Designing a minibinder for a RelE/ParE family toxin

An arginine sits at the start of a helix early in the target's chain, a charged landmark beside a largely nonpolar patch of strands and helix. The target is a type II toxin-antitoxin system RelE/ParE family toxin from Alphaproteobacteria, or possibly one domain of it. All structures and changes in binding here come from computation, with nothing measured.

Target sequence: MEIVVTRTYARALRKMGVTPAEDAEIRATIAANPLAGDVIPGLDGLRKLRFAFGGRGKRGGGRAVYFLMLADDAAALVFAYAKADREDMTIAQKKMLKQLMEEIRNG

Starting binder: QKIESVDIEFNSYFEDGNEDDEDNKVTPVLFTFKTKDGIYRLLIIIRKKNLEESLRSMIRQIRAFGRKNGLDITNELLIDLLVTVVFNQ

The two are predicted to dock like this:
Amino acid sequence: MEIVVTRTYARALRKMGVTPAEDAEIRATIAANPLAGDVIPGLDGLRKLRFAFGGRGKRGGGRAVYFLMLADDAAALVFAYAKADREDMTIAQKKMLKQLMEEIRNG
Amino acid sequence: QKIESVDIEFNSYFEDGNEDDEDNKVTPVLFTFKTKDGIYRLLIIIRKKNLEESLRSMIRQIRAFGRKNGLDITNELLIDLLVTVVFNQ
Repeated sequence: MEIVVTRTYARALRKMGVTPAEDAEIRATIAANPLAGDVIPGLDGLRKLRFAFGGRGKRGGGRAVYFLMLADDAAALVFAYAKADREDMTIAQKKMLKQLMEEIRNG
Repeated sequence: QKIESVDIEFNSYFEDGNEDDEDNKVTPVLFTFKTKDGIYRLLIIIRKKNLEESLRSMIRQIRAFGRKNGLDITNELLIDLLVTVVFNQ
């Protein structure tokens, strides 16, 4: 499984204080089971996976990672946010990113 | 030729000085591609009122720039640059 790491994803993790070891766990989780994330309605291929670090539960104010499946064996890590911050992607951003990233892959 | 890194600089402004209308936002984006042989710069203009079209044009311009200068513009790099620009808007 190929993982494309964007600088926006990496910057978001640094702002949230996610360690390199925790980042490696996020990437390994997606690589082992890319279907683990929730599919965004109407935007097939774009998935949202929740993570918790530091002993907090996945539902208890954890973090979310957006990734897009580029192929059966490739995913792009697009964004991450802490749920307490309310800075999730908008529907318009999600749609535009999905469409343009697919166009990049196709040609 | 392999690209070792890309720096991205934004310098947004509002056309006609009308800061009340977000659609008047214009963002010049300066890409600096660093290689072993040197530095290559490309300036792209992103217009908020035509954001998707500006971004599609940006992708085409970066690819053409790579062909012109012998730079290996991979899909992985394009995705990284696209996401970075989108989140600046």

The binder meets the target with two helices and its first strand. Each variant is made from, and compared with, the best design so far.

1. What does Leu55Ile do in the binder's first helix? The modelled interaction stays about the same, and the edit is dropped. Leucine lies against the target's Met96 and Leu100, while isoleucine keeps only Met96. New contacts elsewhere, including with the target's Glu103, may offset the losses.

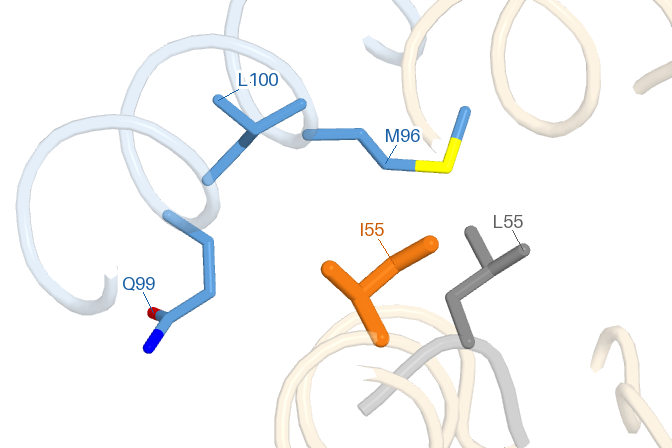
Leu55Ile beside the target's Met96, Gln99 and Leu100, with the old side chain gray, the new one orange and target residues blue. These views use one predicted model apiece and draw its polar contacts as dashes; a bond that most other predictions lack is treated as absent in the text.

2. How do Ile79Phe and Leu82Val fare together in the second helix? Predicted stability hardly changes, so neither is kept. The ring retains isoleucine's target partners, Leu70, Met101 and Ile104, and adds Thr6, Leu68, Ala76 and Val78. Valine keeps the target's Leu100 but trades Leu97 for Ile104. One edit could be masking the other.

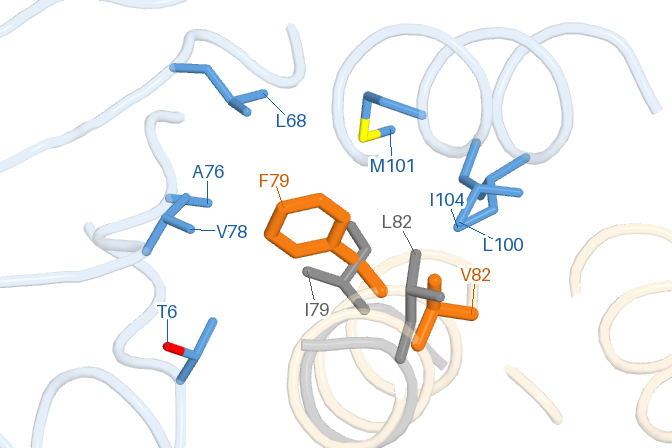
Ile79Phe and Leu82Val with the target's Thr6, Leu68, Ala76, Val78, Leu100, Met101 and Ile104.

3. What follows from Leu78Lys with Phe87Tyr? The pair is predicted to destabilize the complex greatly. Lysine still touches the target's Ile104, while tyrosine keeps the target's Phe79 and Met89 but loses Thr8 and Leu97. Both edits bring polar groups to greasy surfaces, so either could be responsible.

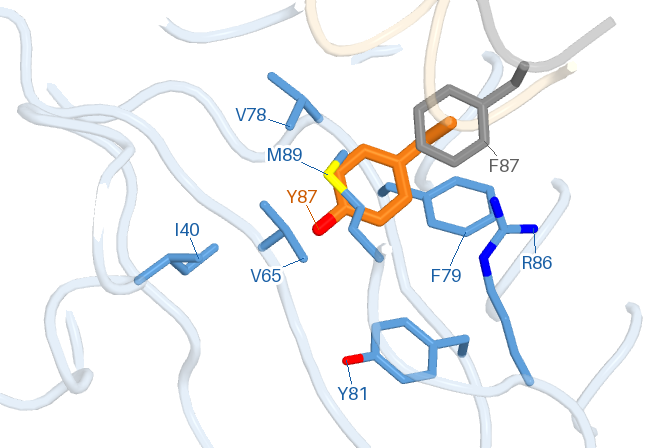
Phe87Tyr among the target's Ile40, Val65, Val78, Phe79, Tyr81, Arg86 and Met89.

4. What happens with Asn75Ser? The modelled interaction gets much weaker. Asparagine, in the second helix, rests against the target's Ile104. The serine variant cannot be placed reliably on the target, so its contacts offer no explanation.

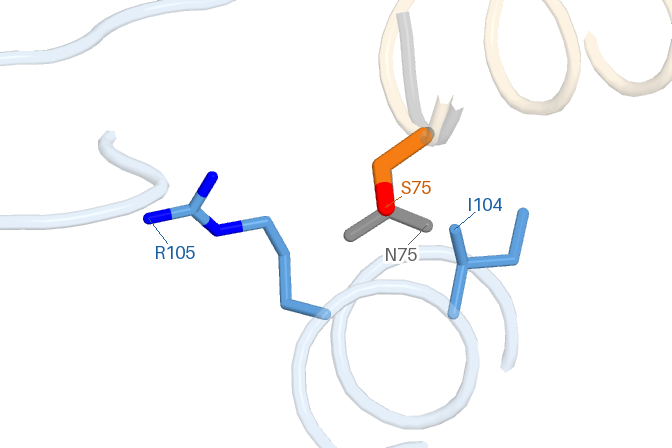
Asn75Ser, laid onto the earlier design's pose, near the target's Ile104 and Arg105.

5. What is the effect of Arg63Lys in the first helix? The complex is predicted to be about as stable as before, and arginine stays. It hydrogen bonds to the backbone of the target's Ile104, whereas lysine only grazes Gly107. That bond appears dispensable, at least when a flexible, positive side chain remains.

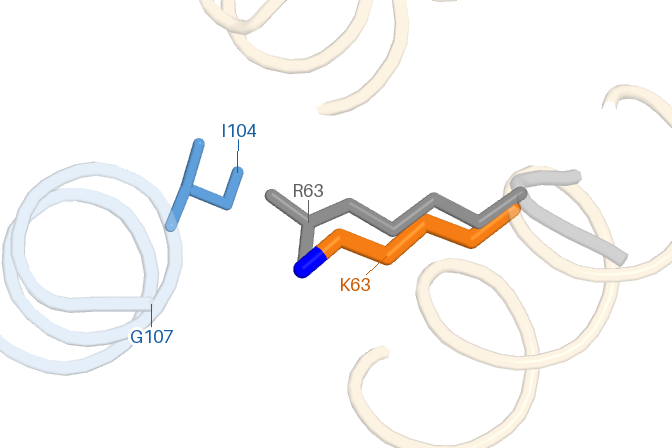
Arg63Lys with the target's Ile104 and Gly107.

6. How does Phe87Leu fare? The modelled interaction gets stronger, and the edit is carried forward. Leucine keeps the ring's contacts with the target's Thr8, Phe79 and Met89, and exchanges Leu97 for Gln93. The binder's Val83 now reaches the target's Leu97, and its Leu82 moves from there to Met101. A smaller nonpolar side chain may let the second helix settle more comfortably.

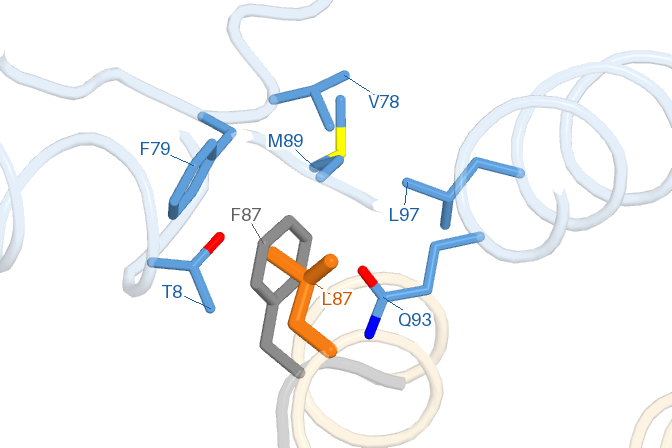
Phe87Leu with the target's Thr8, Val78, Phe79, Met89, Gln93 and Leu97.

7. What does Asp80Phe do in the second helix? It is predicted to destabilize the complex. Aspartate forms a salt bridge with the target's Arg7 and a hydrogen bond to its backbone. Phenylalanine can make neither, and lies against the target's Thr6 and Val78 in a shifted pose. The binder's Val6 and Ile8, on its first strand, also lose Arg7.

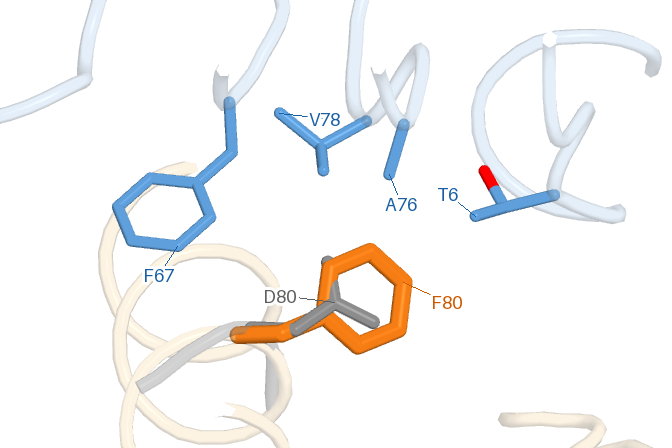
Asp80Phe near the target's Thr6, Phe67, Ala76 and Val78, with the old binder laid onto the new pose.

8. What about Asp80Ser? The modelled interaction gets weaker. Serine gives up aspartate's bonds to the target's Arg7 and merely brushes Phe67, Ala76 and Val78. The pose shifts and the binder's strand lets go of Arg7, which suggests that a small polar group cannot replace the carboxylate.

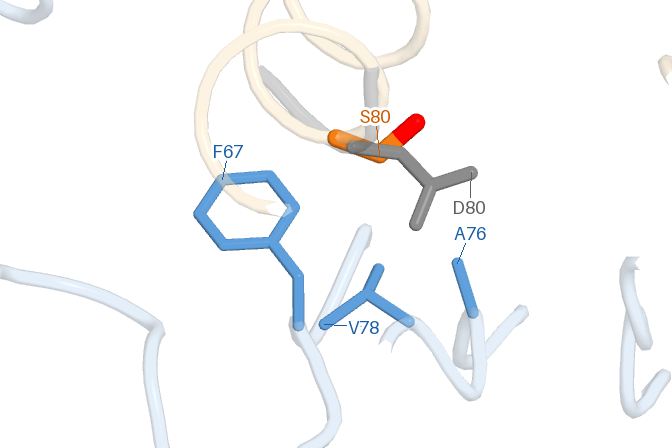
Asp80Ser near the target's Phe67, Ala76 and Val78, with the old binder laid onto the new pose.

9. How do Glu76Asp and Asp80Lys behave together? A large destabilization is predicted. The binder's Glu76 touches the target's Val4 and lies near its like-charged Glu2, while the shorter aspartate finds no lasting partner. Lysine loses the target's Arg7 and just skims Met69 and Ala76 as the pose shifts. Repulsion from Arg7 is plausible, though the two edits cannot be separated here.

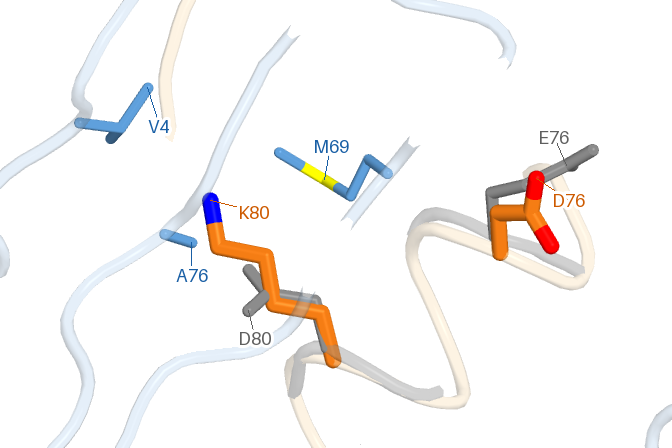
Glu76Asp and Asp80Lys near the target's Val4, Met69 and Ala76, with the old binder laid onto the new pose.

10. What comes of Asp72Pro, in the loop between the binder's helices? It is predicted to stabilize the complex and joins Phe87Leu in the best design so far. Neither residue touches the target consistently, so contacts do not explain the gain. Proline restricts the backbone and might stiffen the loop leading into the second helix.

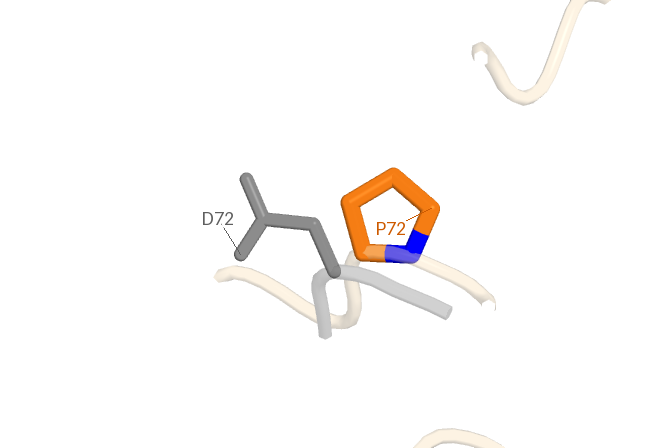
Asp72Pro, with no target residue close enough to be drawn.

11. What does Val83Phe do? The modelled interaction becomes far weaker. Valine, in the second helix, fits against the target's Thr6, Thr8, Val78 and Leu97. Phenylalanine loses Thr6 and reaches Met89 and Met101, while the binder's Ile79 and Leu82 lose the target's Leu70 and Met101, respectively. The ring probably crowds a space suited to a compact side chain.

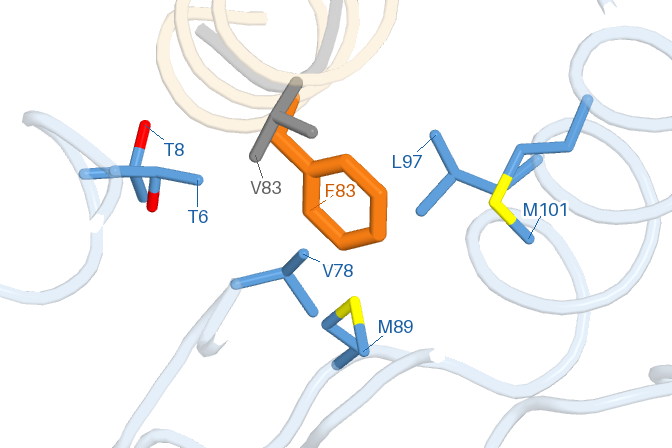
Val83Phe with the target's Thr6, Thr8, Val78, Met89, Leu97 and Met101.

12. How does Arg63Tyr turn out? It is predicted to destabilize the complex sharply. Arginine's hydrogen bond to the backbone of the target's Ile104 gives way to a glancing touch, and the second helix sheds some contacts. Lysine loses the same bond at no evident cost, so the stiff ring or the missing charge is a likelier cause.

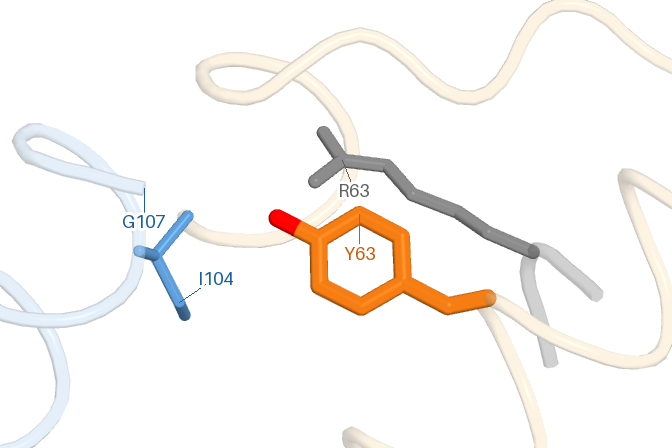
Arg63Tyr with the target's Ile104 and Gly107.

13. What is the result of Asp80Ala? The modelled interaction weakens. Alanine cannot bond to the target's Arg7 as aspartate does, and makes only faint contact with Phe67, Ala76 and Val78. Again the pose shifts and the binder's strand leaves Arg7. Large, small and polar replacements share this pattern, suggesting that aspartate holds the arrangement in place.

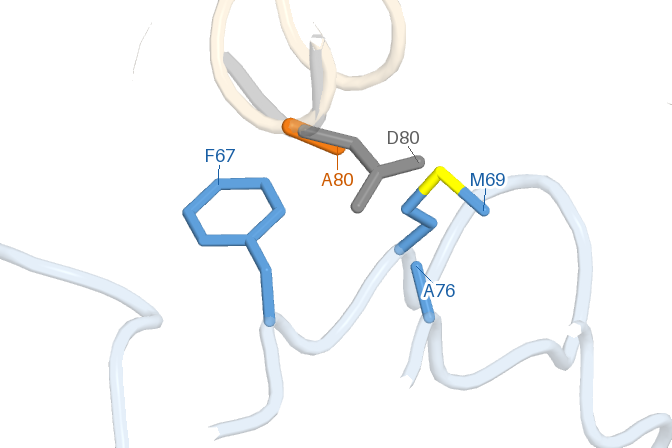
Asp80Ala near the target's Phe67, Met69 and Ala76, with the old binder laid onto the new pose.

14. What happens when Ile79Leu is paired with Val86Tyr? The complex is predicted to be much less stable. Leucine keeps the target's Met101 and Ile104 but loses Leu70. Tyrosine retains valine's target partners, Gln93, Met96 and Leu97, and adds Met89 and a hydrogen bond to the backbone of Gln93. Elsewhere, contacts with the target's Thr6, Arg7 and Met96 are rearranged or lost. Either edit may be disturbing the fit.

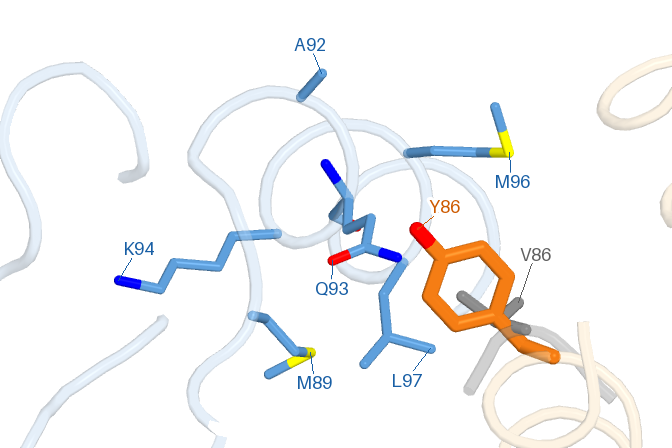
Val86Tyr with the target's Met89, Ala92, Gln93, Lys94, Met96 and Leu97.

15. How does Ile79Gly fare? The modelled interaction gets much weaker. Isoleucine nestles against the target's Leu70, Met101 and Ile104, while glycine scarcely reaches the latter two. Removing the side chain probably leaves a nonpolar gap, and glycine may also loosen the helix.

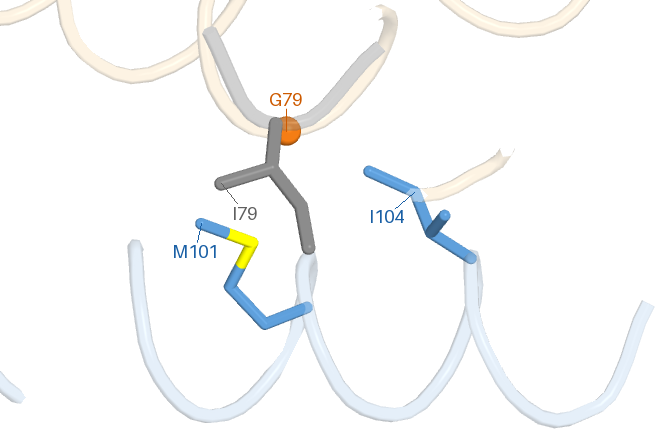
Ile79Gly near the target's Met101 and Ile104, with the old binder laid onto the new pose.

16. What do Glu76Ala and Thr84Glu do in the second helix? Together they are predicted to stabilize the complex, and both are kept. Alanine still touches the target's Val4 but removes the negative charge near Glu2. The new glutamate keeps threonine's contact with the target's Arg7, and adds a hydrogen bond to Thr8 and a salt bridge with Arg11. Both changes suit the local charges, and neither can be credited alone.

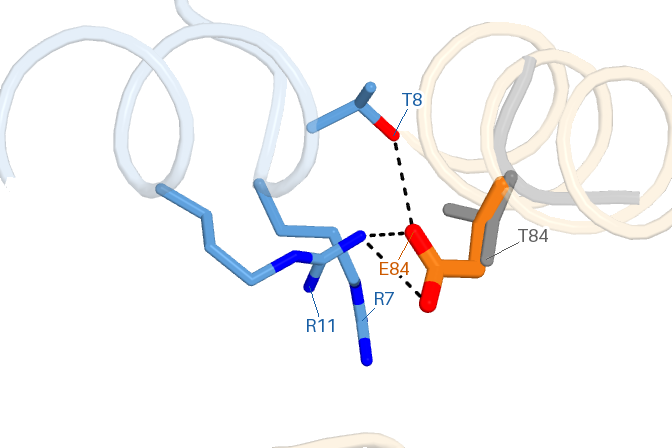
Thr84Glu with the target's Arg7, Thr8 and Arg11.

The best design overall carries Asp72Pro, Glu76Ala, Thr84Glu and Phe87Leu. Its modelled interaction is much stronger than the starting binder's, and its interface is predicted with confidence.

Final binder: QKIESVDIEFNSYFEDGNEDDEDNKVTPVLFTFKTKDGIYRLLIIIRKKNLEESLRSMIRQIRAFGRKNGLPITNALLIDLLVEVVLNQ

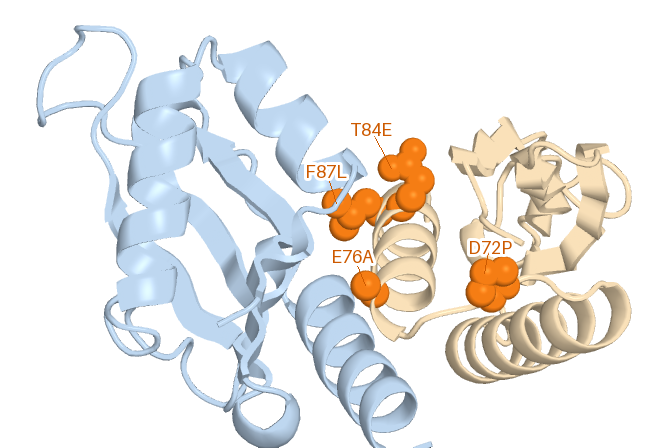
The whole final complex, with the target pale blue, the binder pale orange and side chains that differ from the start as orange spheres.

What does this target want from a binder? The predictions favor acidic side chains facing its arginines: Asp80 for the target's Arg7, which the binder's first strand also holds, and Glu84 for Arg11. They favor that glutamate together with a neutral alanine at binder position 76, near the target's Glu2.

The rest of the favored interface is mainly nonpolar. The binder needs a substantial hydrophobic side chain at 79, against the target's Met101 and Ile104, and a compact valine at 83, against Val78 and Leu97. Leucine is preferred to phenylalanine at 87, beside the target's Phe79 and Met89. The binder's Leu55, Ile59, Leu78, Leu82 and Val86 cover the target helix bearing Leu97, Leu100 and Ile104. Arginine or lysine suits binder position 63, with proline at 72 and asparagine at 75.

The predictions argue against replacing the binder's Asp80, and against tyrosine at 63, serine at 75, glycine at 79 or phenylalanine at 83. They also disfavor Leu78Lys with Phe87Tyr and Ile79Leu with Val86Tyr, though only as pairs.